# Stepwise mutation of a nanobody against TusA

The target was the sulfurtransferase TusA from Bacillales.

Target sequence: MNIDLQLDAKGLACPMPIVRTKKAIDTLEAGQILEVTVTDKGSLADIPAWANASKNTILSQEVNGEEITFTIQKG

Starting nanobody sequence: QLQLVESGGGLVQAGGSLRLSCTASGSPYVMGWFRQGPGKEREFVAVIFVSDGSPYYVDSVKGRFTISRDNAKNTLYLQMNSLKSEDTAVYYCAATESIDEDLGYWGKGTRVTVSS

The predicted pose of the binder on its target:
Amino acid sequence: MNIDLQLDAKGLACPMPIVRTKKAIDTLEAGQILEVTVTDKGSLADIPAWANASKNTILSQEVNGEEITFTIQKG
Amino acid sequence: QLQLVESGGGLVQAGGSLRLSCTASGSPYVMGWFRQGPGKEREFVAVIFVSDGSPYYVDSVKGRFTISRDNAKNTLYLQMNSLKSEDTAVYYCAATESIDEDLGYWGKGTRVTVSS
Repeated sequence: MNIDLQLDAKGLACPMPIVRTKKAIDTLEAGQILEVTVTDKGSLADIPAWANASKNTILSQEVNGEEITFTIQKG
Repeated sequence: QLQLVESGGGLVQAGGSLRLSCTASGSPYVMGWFRQGPGKEREFVAVIFVSDGSPYYVDSVKGRFTISRDNAKNTLYLQMNSLKSEDTAVYYCAATESIDEDLGYWGKGTRVTVSS
């Protein structure tokens, strides 16, 4: 899987992980892939809900300790 | 530097509606609403991206609240319908001038009380 853009959103509280994710994915073309890492536990629900509402696809999510990494494909 | 002035709070019966307004004195990049209920931490309610008008809401208000913005008046709105007692809180307008920074500008808040 080729990641087109990586976003470090660790240390940010709601809603800033979503704000930063939207900014990042808006720079991409349809089909391109964003990887975003957060530490906000609310993002386990918020980022998938945002992606569904914005017609972007969560390809994977991994939890490693406090870090959560999402891979999101621009729709 | 942004200055934010909220208005529209008040006392309303459960099931009722209120519209909050927040007038900005600068050029915000992202604006949003937060609230702090009695004995609770301040929580996110909704944000709107100024560039394309797209909104995002916390799950507990989806379908009941609508965030919108009048660009000509530089004014943010929160239309609150089907109000519940748990919506009782001080509502704060917040904004940033840069997407790379946290929401650093906050209004004084406007109180909303929902009675049963």

All structures and binding effects were computed, not measured.

## Step 1: F49W, D52W and L103F

F49W, D52W and L103F in the binder were predicted to weaken binding. In the parent, F49 had rested on target V19 and K22, D52 had formed a salt bridge with target K22, and L103 had covered target P15 and M16. The mutant could not be placed reliably, so crowding and the removed charge were only possible causes. The parent was kept.

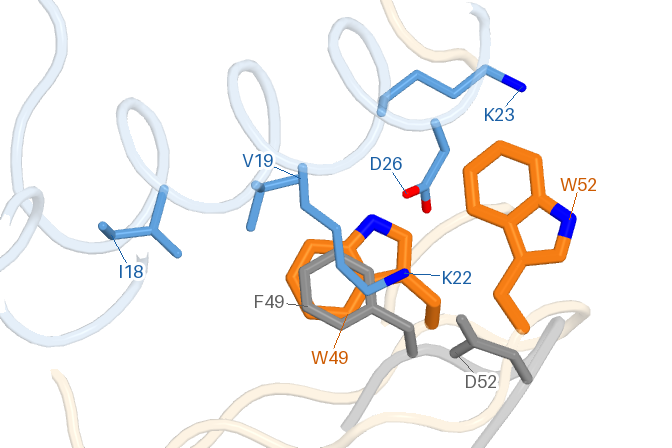
F49W and D52W near target V19, K22 and D26, with old side chains gray, new ones orange and target residues blue. These views use one predicted model apiece and draw its polar contacts as dashes; the description keeps to bonds found in a majority of the models.

## Step 2: V30F

When V30F was introduced, the predicted verdict for binding was improvement. Valine had reached only target V19, whereas phenylalanine also reached P15, probably burying more nonpolar surface. The binder shifted: its F34 gained target C14 and I18, its F44 left target C14 and P15 for a backbone hydrogen bond to D46, and its Y56 lost target I18. This design became the parent.

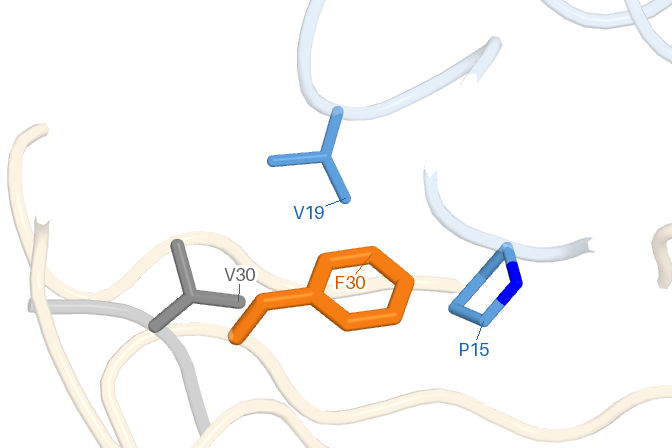
V30F beside target P15 and V19.

## Step 3: D102K

With D102K, the modelled association with the target improved. Aspartate's salt bridge with target R20 gave way to lysine packing against target L12 and a backbone-to-backbone hydrogen bond with A13. Binder Y29 also gained target V19, while binder I99 packed against and hydrogen-bonded to target R20. These contacts apparently outweighed the ion pair, and D102K was carried forward.

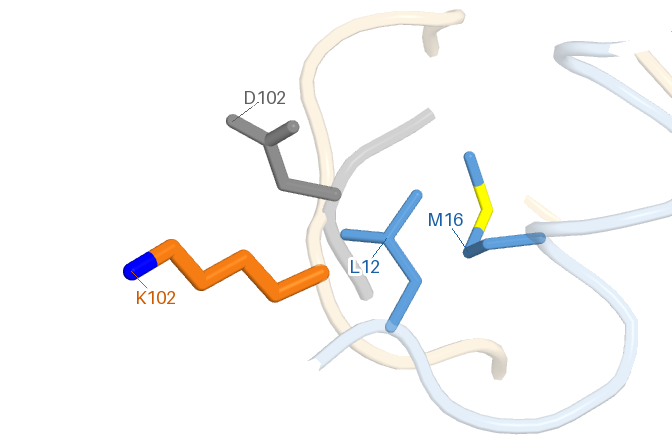
D102K near target L12 and M16, with the old binder laid onto the new pose.

## Step 4: F30I, F49K and Y56Q

F30I, F49K and Y56Q were predicted to weaken binding greatly. They removed three aromatic rings that had covered target P15, V19, K22, W50, A53 and S54. No dependable pose emerged, so lost packing was a plausible cause, but no single mutation could be blamed. The parent stood.

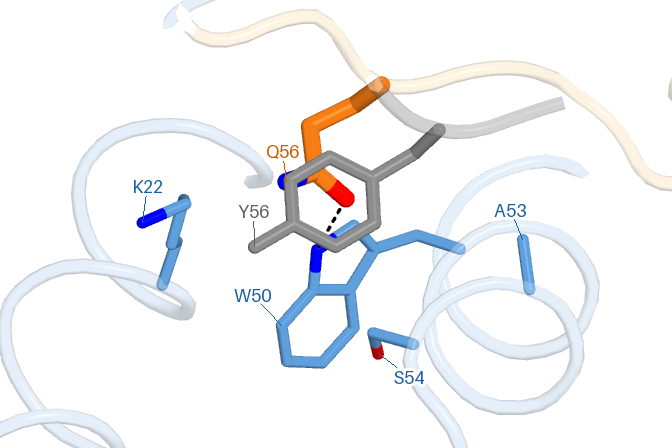
Y56Q with target K22, W50, A53 and S54.

## Step 5: L103R

When L103R was introduced, the computed result was better binding. Both leucine and arginine only grazed target A13 and M16, so the contacts did not explain the gain. A polar side chain may have suited this lightly engaged position. The mutation was retained.

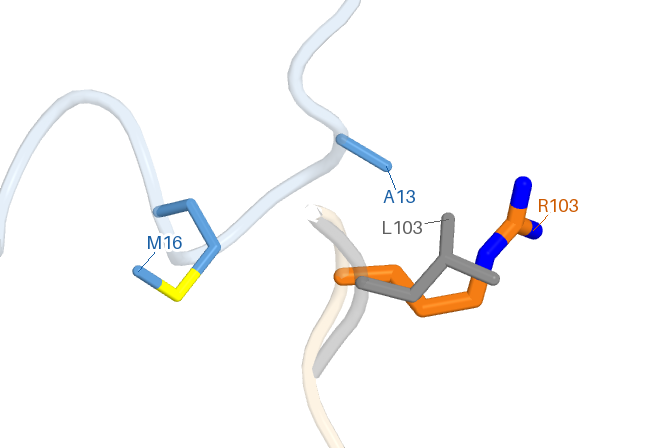
L103R near target A13 and M16.

## Step 6: R103I

With R103I, the modelled association deteriorated sharply. Isoleucine settled against target A13, which arginine had only brushed, and binder D100 gained a backbone hydrogen bond to target R20. However, binder T96 lost target P15, suggesting that closer packing here disturbed a more useful contact. Arginine stayed.

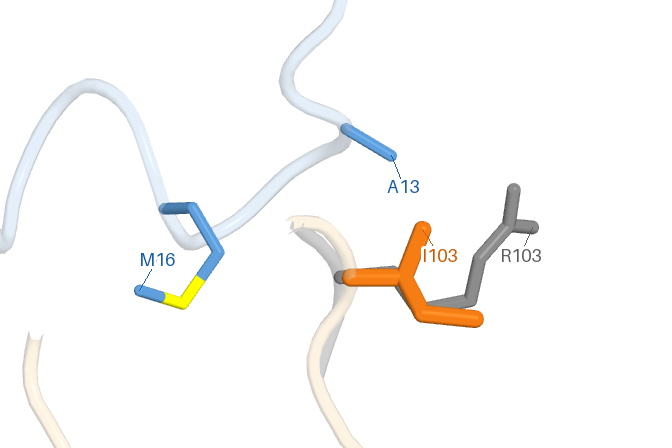
R103I near target A13 and M16.

## Step 7: F49M, Y56L and K102Y

F49M, Y56L and K102Y were expected to weaken binding severely. Binder M49 lost target V19, binder L56 lost target K22, and binder F44 stopped packing against target D46. Binder Y102 preserved lysine's contacts. Removing the rings at 49 and 56 was therefore the likelier cause, although no mutation was isolated. All three were discarded.

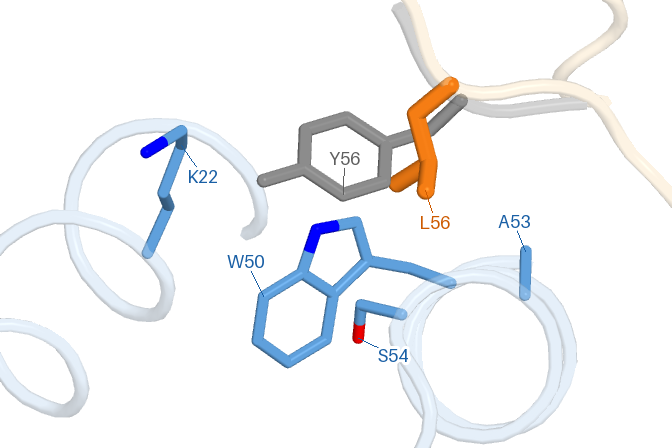
Y56L with target K22, W50, A53 and S54.

## Step 8: R103S

When R103S was introduced, the predicted verdict was essentially no change in binding. Serine skimmed target A13 and M16 just as arginine had, suggesting that polarity mattered more here than length or positive charge. The parent kept R103.

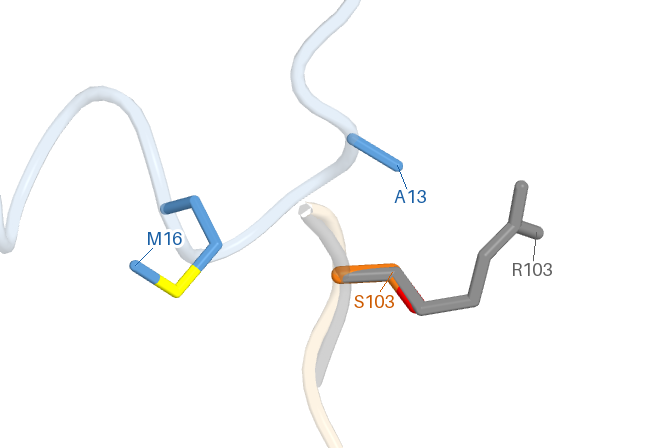
R103S near target A13 and M16.

## Step 9: F49Y, I99R and K102V

With F49Y, I99R and K102V, the computed association became far poorer. Binder Y49 hydrogen-bonded to the backbone of target I18 but left V19. Binder R99 lost isoleucine's hold on target V19, R20 and K23, and binder V102 lacked the backbone bond to target A13. Binder T96 also left target P15. One new hydrogen bond apparently could not offset these losses, and the set was dropped.

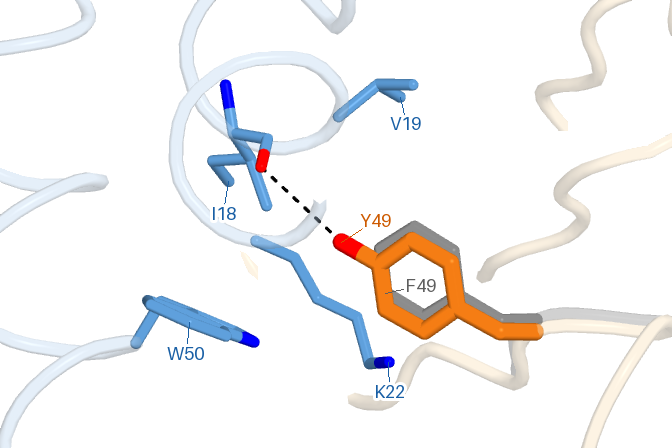
F49Y with target I18, V19, K22 and W50.

## Step 10: I99V, E101Q and G104E

I99V, E101Q and G104E were predicted to weaken binding greatly. The binder's shorter V99 no longer packed against target R20, its Q101 loosened from target M16, and its E104 moved against target P15. Binder D100 gained a salt bridge with target K23, but binder T96 lost target P15 and binder K102 lost its bond to target A13. Replacing glycine may have distorted the loop, though this was not tested alone. The parent was unchanged.

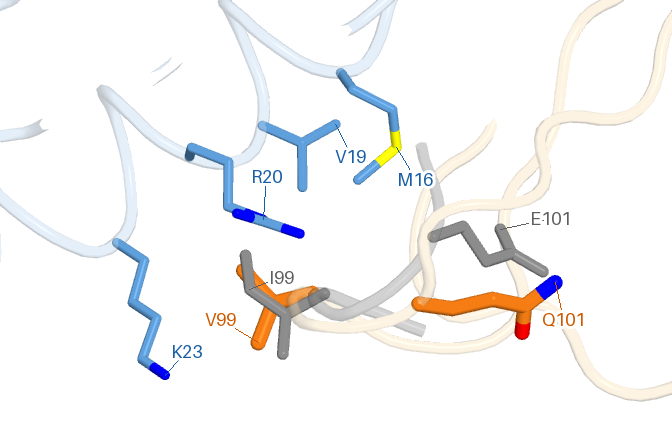
I99V and E101Q with target M16, V19, R20 and K23.

## Step 11: P28V, M31Q and E101Q

When P28V, M31Q and E101Q were introduced, the predicted verdict for binding was improvement. Binder positions 28 and 31 made no lasting target contact before or after, and glutamine at 101 lay against target M16 as glutamate had. The contacts thus left the gain unexplained. All three entered the parent together.

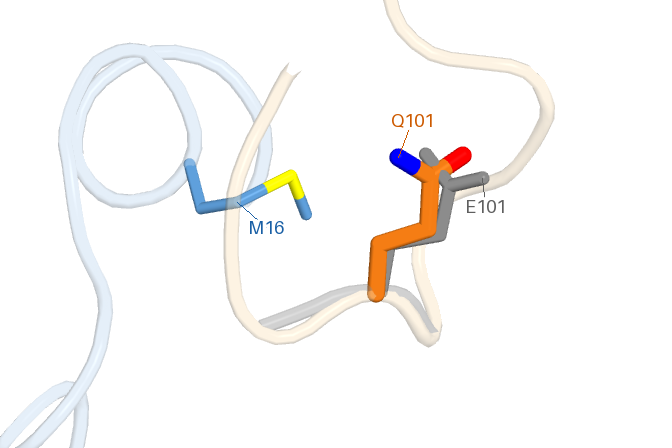
E101Q beside target M16.

## Step 12: T96Q

With T96Q, the modelled association worsened drastically. Threonine had touched both target P15 and M16, whereas glutamine kept only M16, and binder Q101 lost its own contact with that methionine. The longer polar side chain probably fitted this nonpolar patch poorly. Threonine was kept.

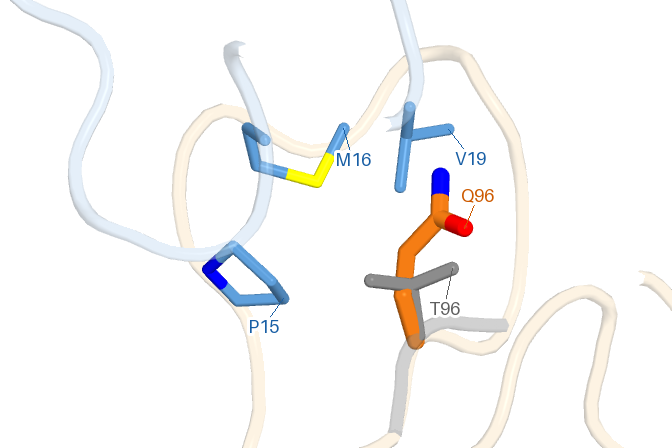
T96Q with target P15, M16 and V19.

## Step 13: Y29G

Y29G in the binder was predicted to weaken binding. Removing the ring ended its contact with target V19. Although binder F44 gained target I18, binder T96 lost target P15, and binder I99 lost target K23 and its hydrogen bond to R20. Tyrosine may therefore have also braced the neighbouring loop, and it stayed in the parent.

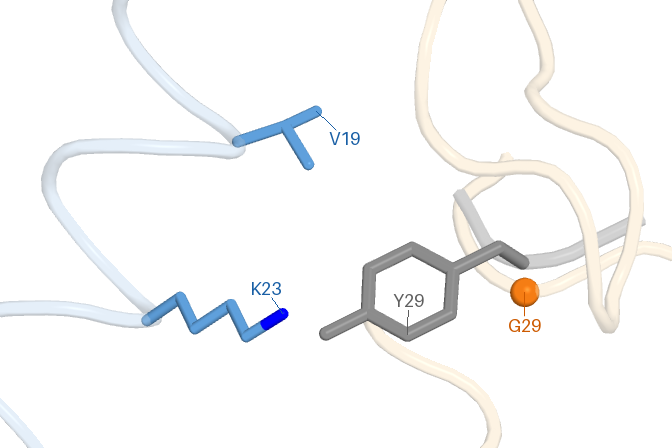
Y29G near target V19 and K23.

## Step 14: K102N

When K102N was introduced, the computed result was impaired binding. Asparagine hydrogen-bonded to target R20 but gave up L12 and A13. Binder D100 gained polar contacts with target R20 and K23, while binder T96 lost target P15. As with the original aspartate, engaging the target arginine seemed a poor trade. Lysine was retained.

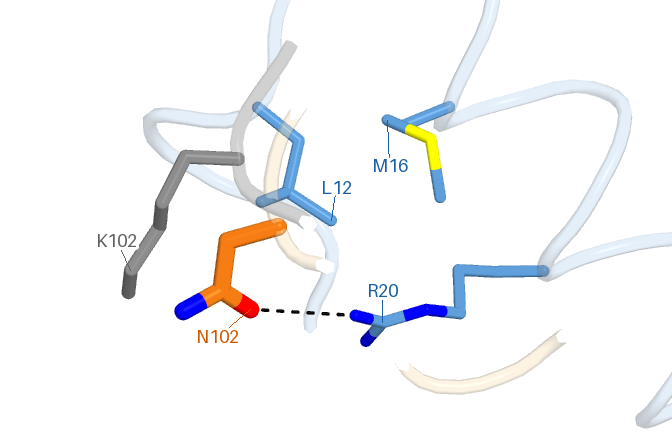
K102N with target L12, M16 and R20.

## Step 15: F49W, T96L and I99V

With F49W, T96L and I99V, the predicted association deteriorated. The binder's larger W49 and L96 added target I18 and V19, respectively, and its D100 and Q101 gained backbone hydrogen bonds to target R20. However, binder V99 and Y29 lost target V19, and binder Q101 lost target M16. The added bulk may have displaced existing packing. None of the mutations was kept.

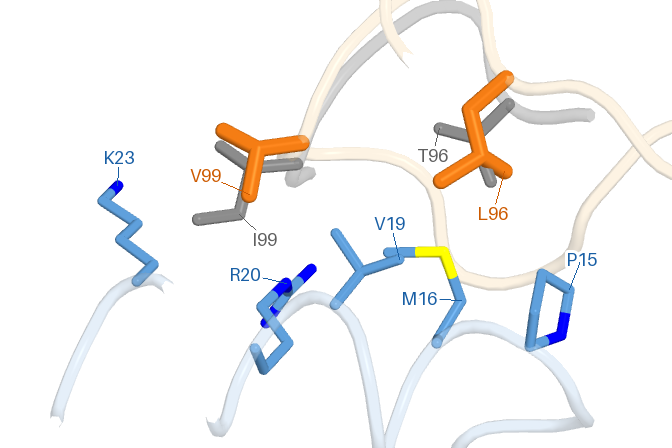
I99V and T96L with target P15, M16, V19, R20 and K23.

## Step 16: F30M, S54K and Y56W

F30M, S54K and Y56W in the binder were expected to weaken binding severely. Binder M30 still reached target P15 and V19, binder position 54 remained unengaged, and binder W56 lost target K22. That single loss hardly explained so large a decline, and the mutations' effects could not be separated. The parent stood.

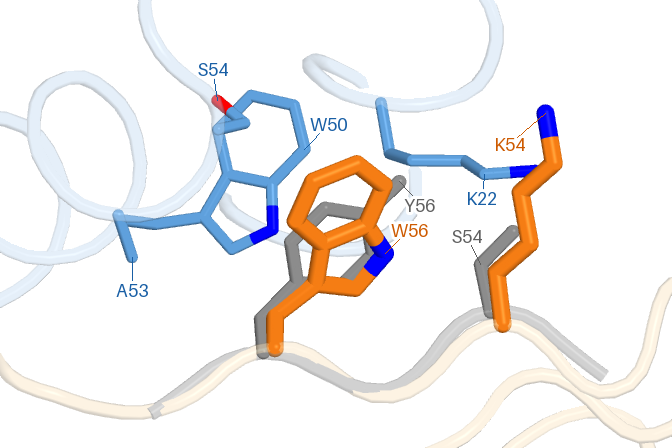
Binder Y56W and S54K with target K22, W50, A53 and S54.

## The resulting design

The best design came from step 11 and carried P28V, V30F, M31Q, E101Q, D102K and L103R. It was predicted to bind far better than the starting nanobody, with a confidently modelled interface.

Final sequence: QLQLVESGGGLVQAGGSLRLSCTASGSVYFQGWFRQGPGKEREFVAVIFVSDGSPYYVDSVKGRFTISRDNAKNTLYLQMNSLKSEDTAVYYCAATESIDQKRGYWGKGTRVTVSS

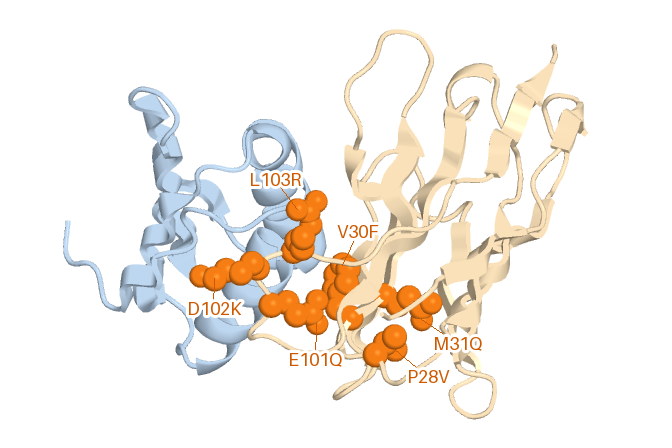
The final complex, with the target pale blue, the binder pale orange and side chains that differ from the start as orange spheres.

The predictions favored aromatic cover of the target's nonpolar C14, P15, I18 and V19, supplied by binder Y29, F30, F34, F49 and W106. Binder F44 and Y56 covered the target helix around W50 and A53, while binder D52 paired with target K22. In the binder's long loop, the preferred residues were a compact threonine at 96 against target P15 and M16, isoleucine at 99 against target V19 and K23, lysine at 102 alongside target L12 and A13, and a polar residue at 103.

The predictions disfavored removing the ring at binder position 29, placing leucine or isoleucine at 103, and trading the contacts of 102 for side-chain bonds to target R20. Every design that altered binder F49 or Y56 fared worse, although neither was changed alone. So did every design in which binder position 96 lost target P15, even when new hydrogen bonds or salt bridges formed elsewhere.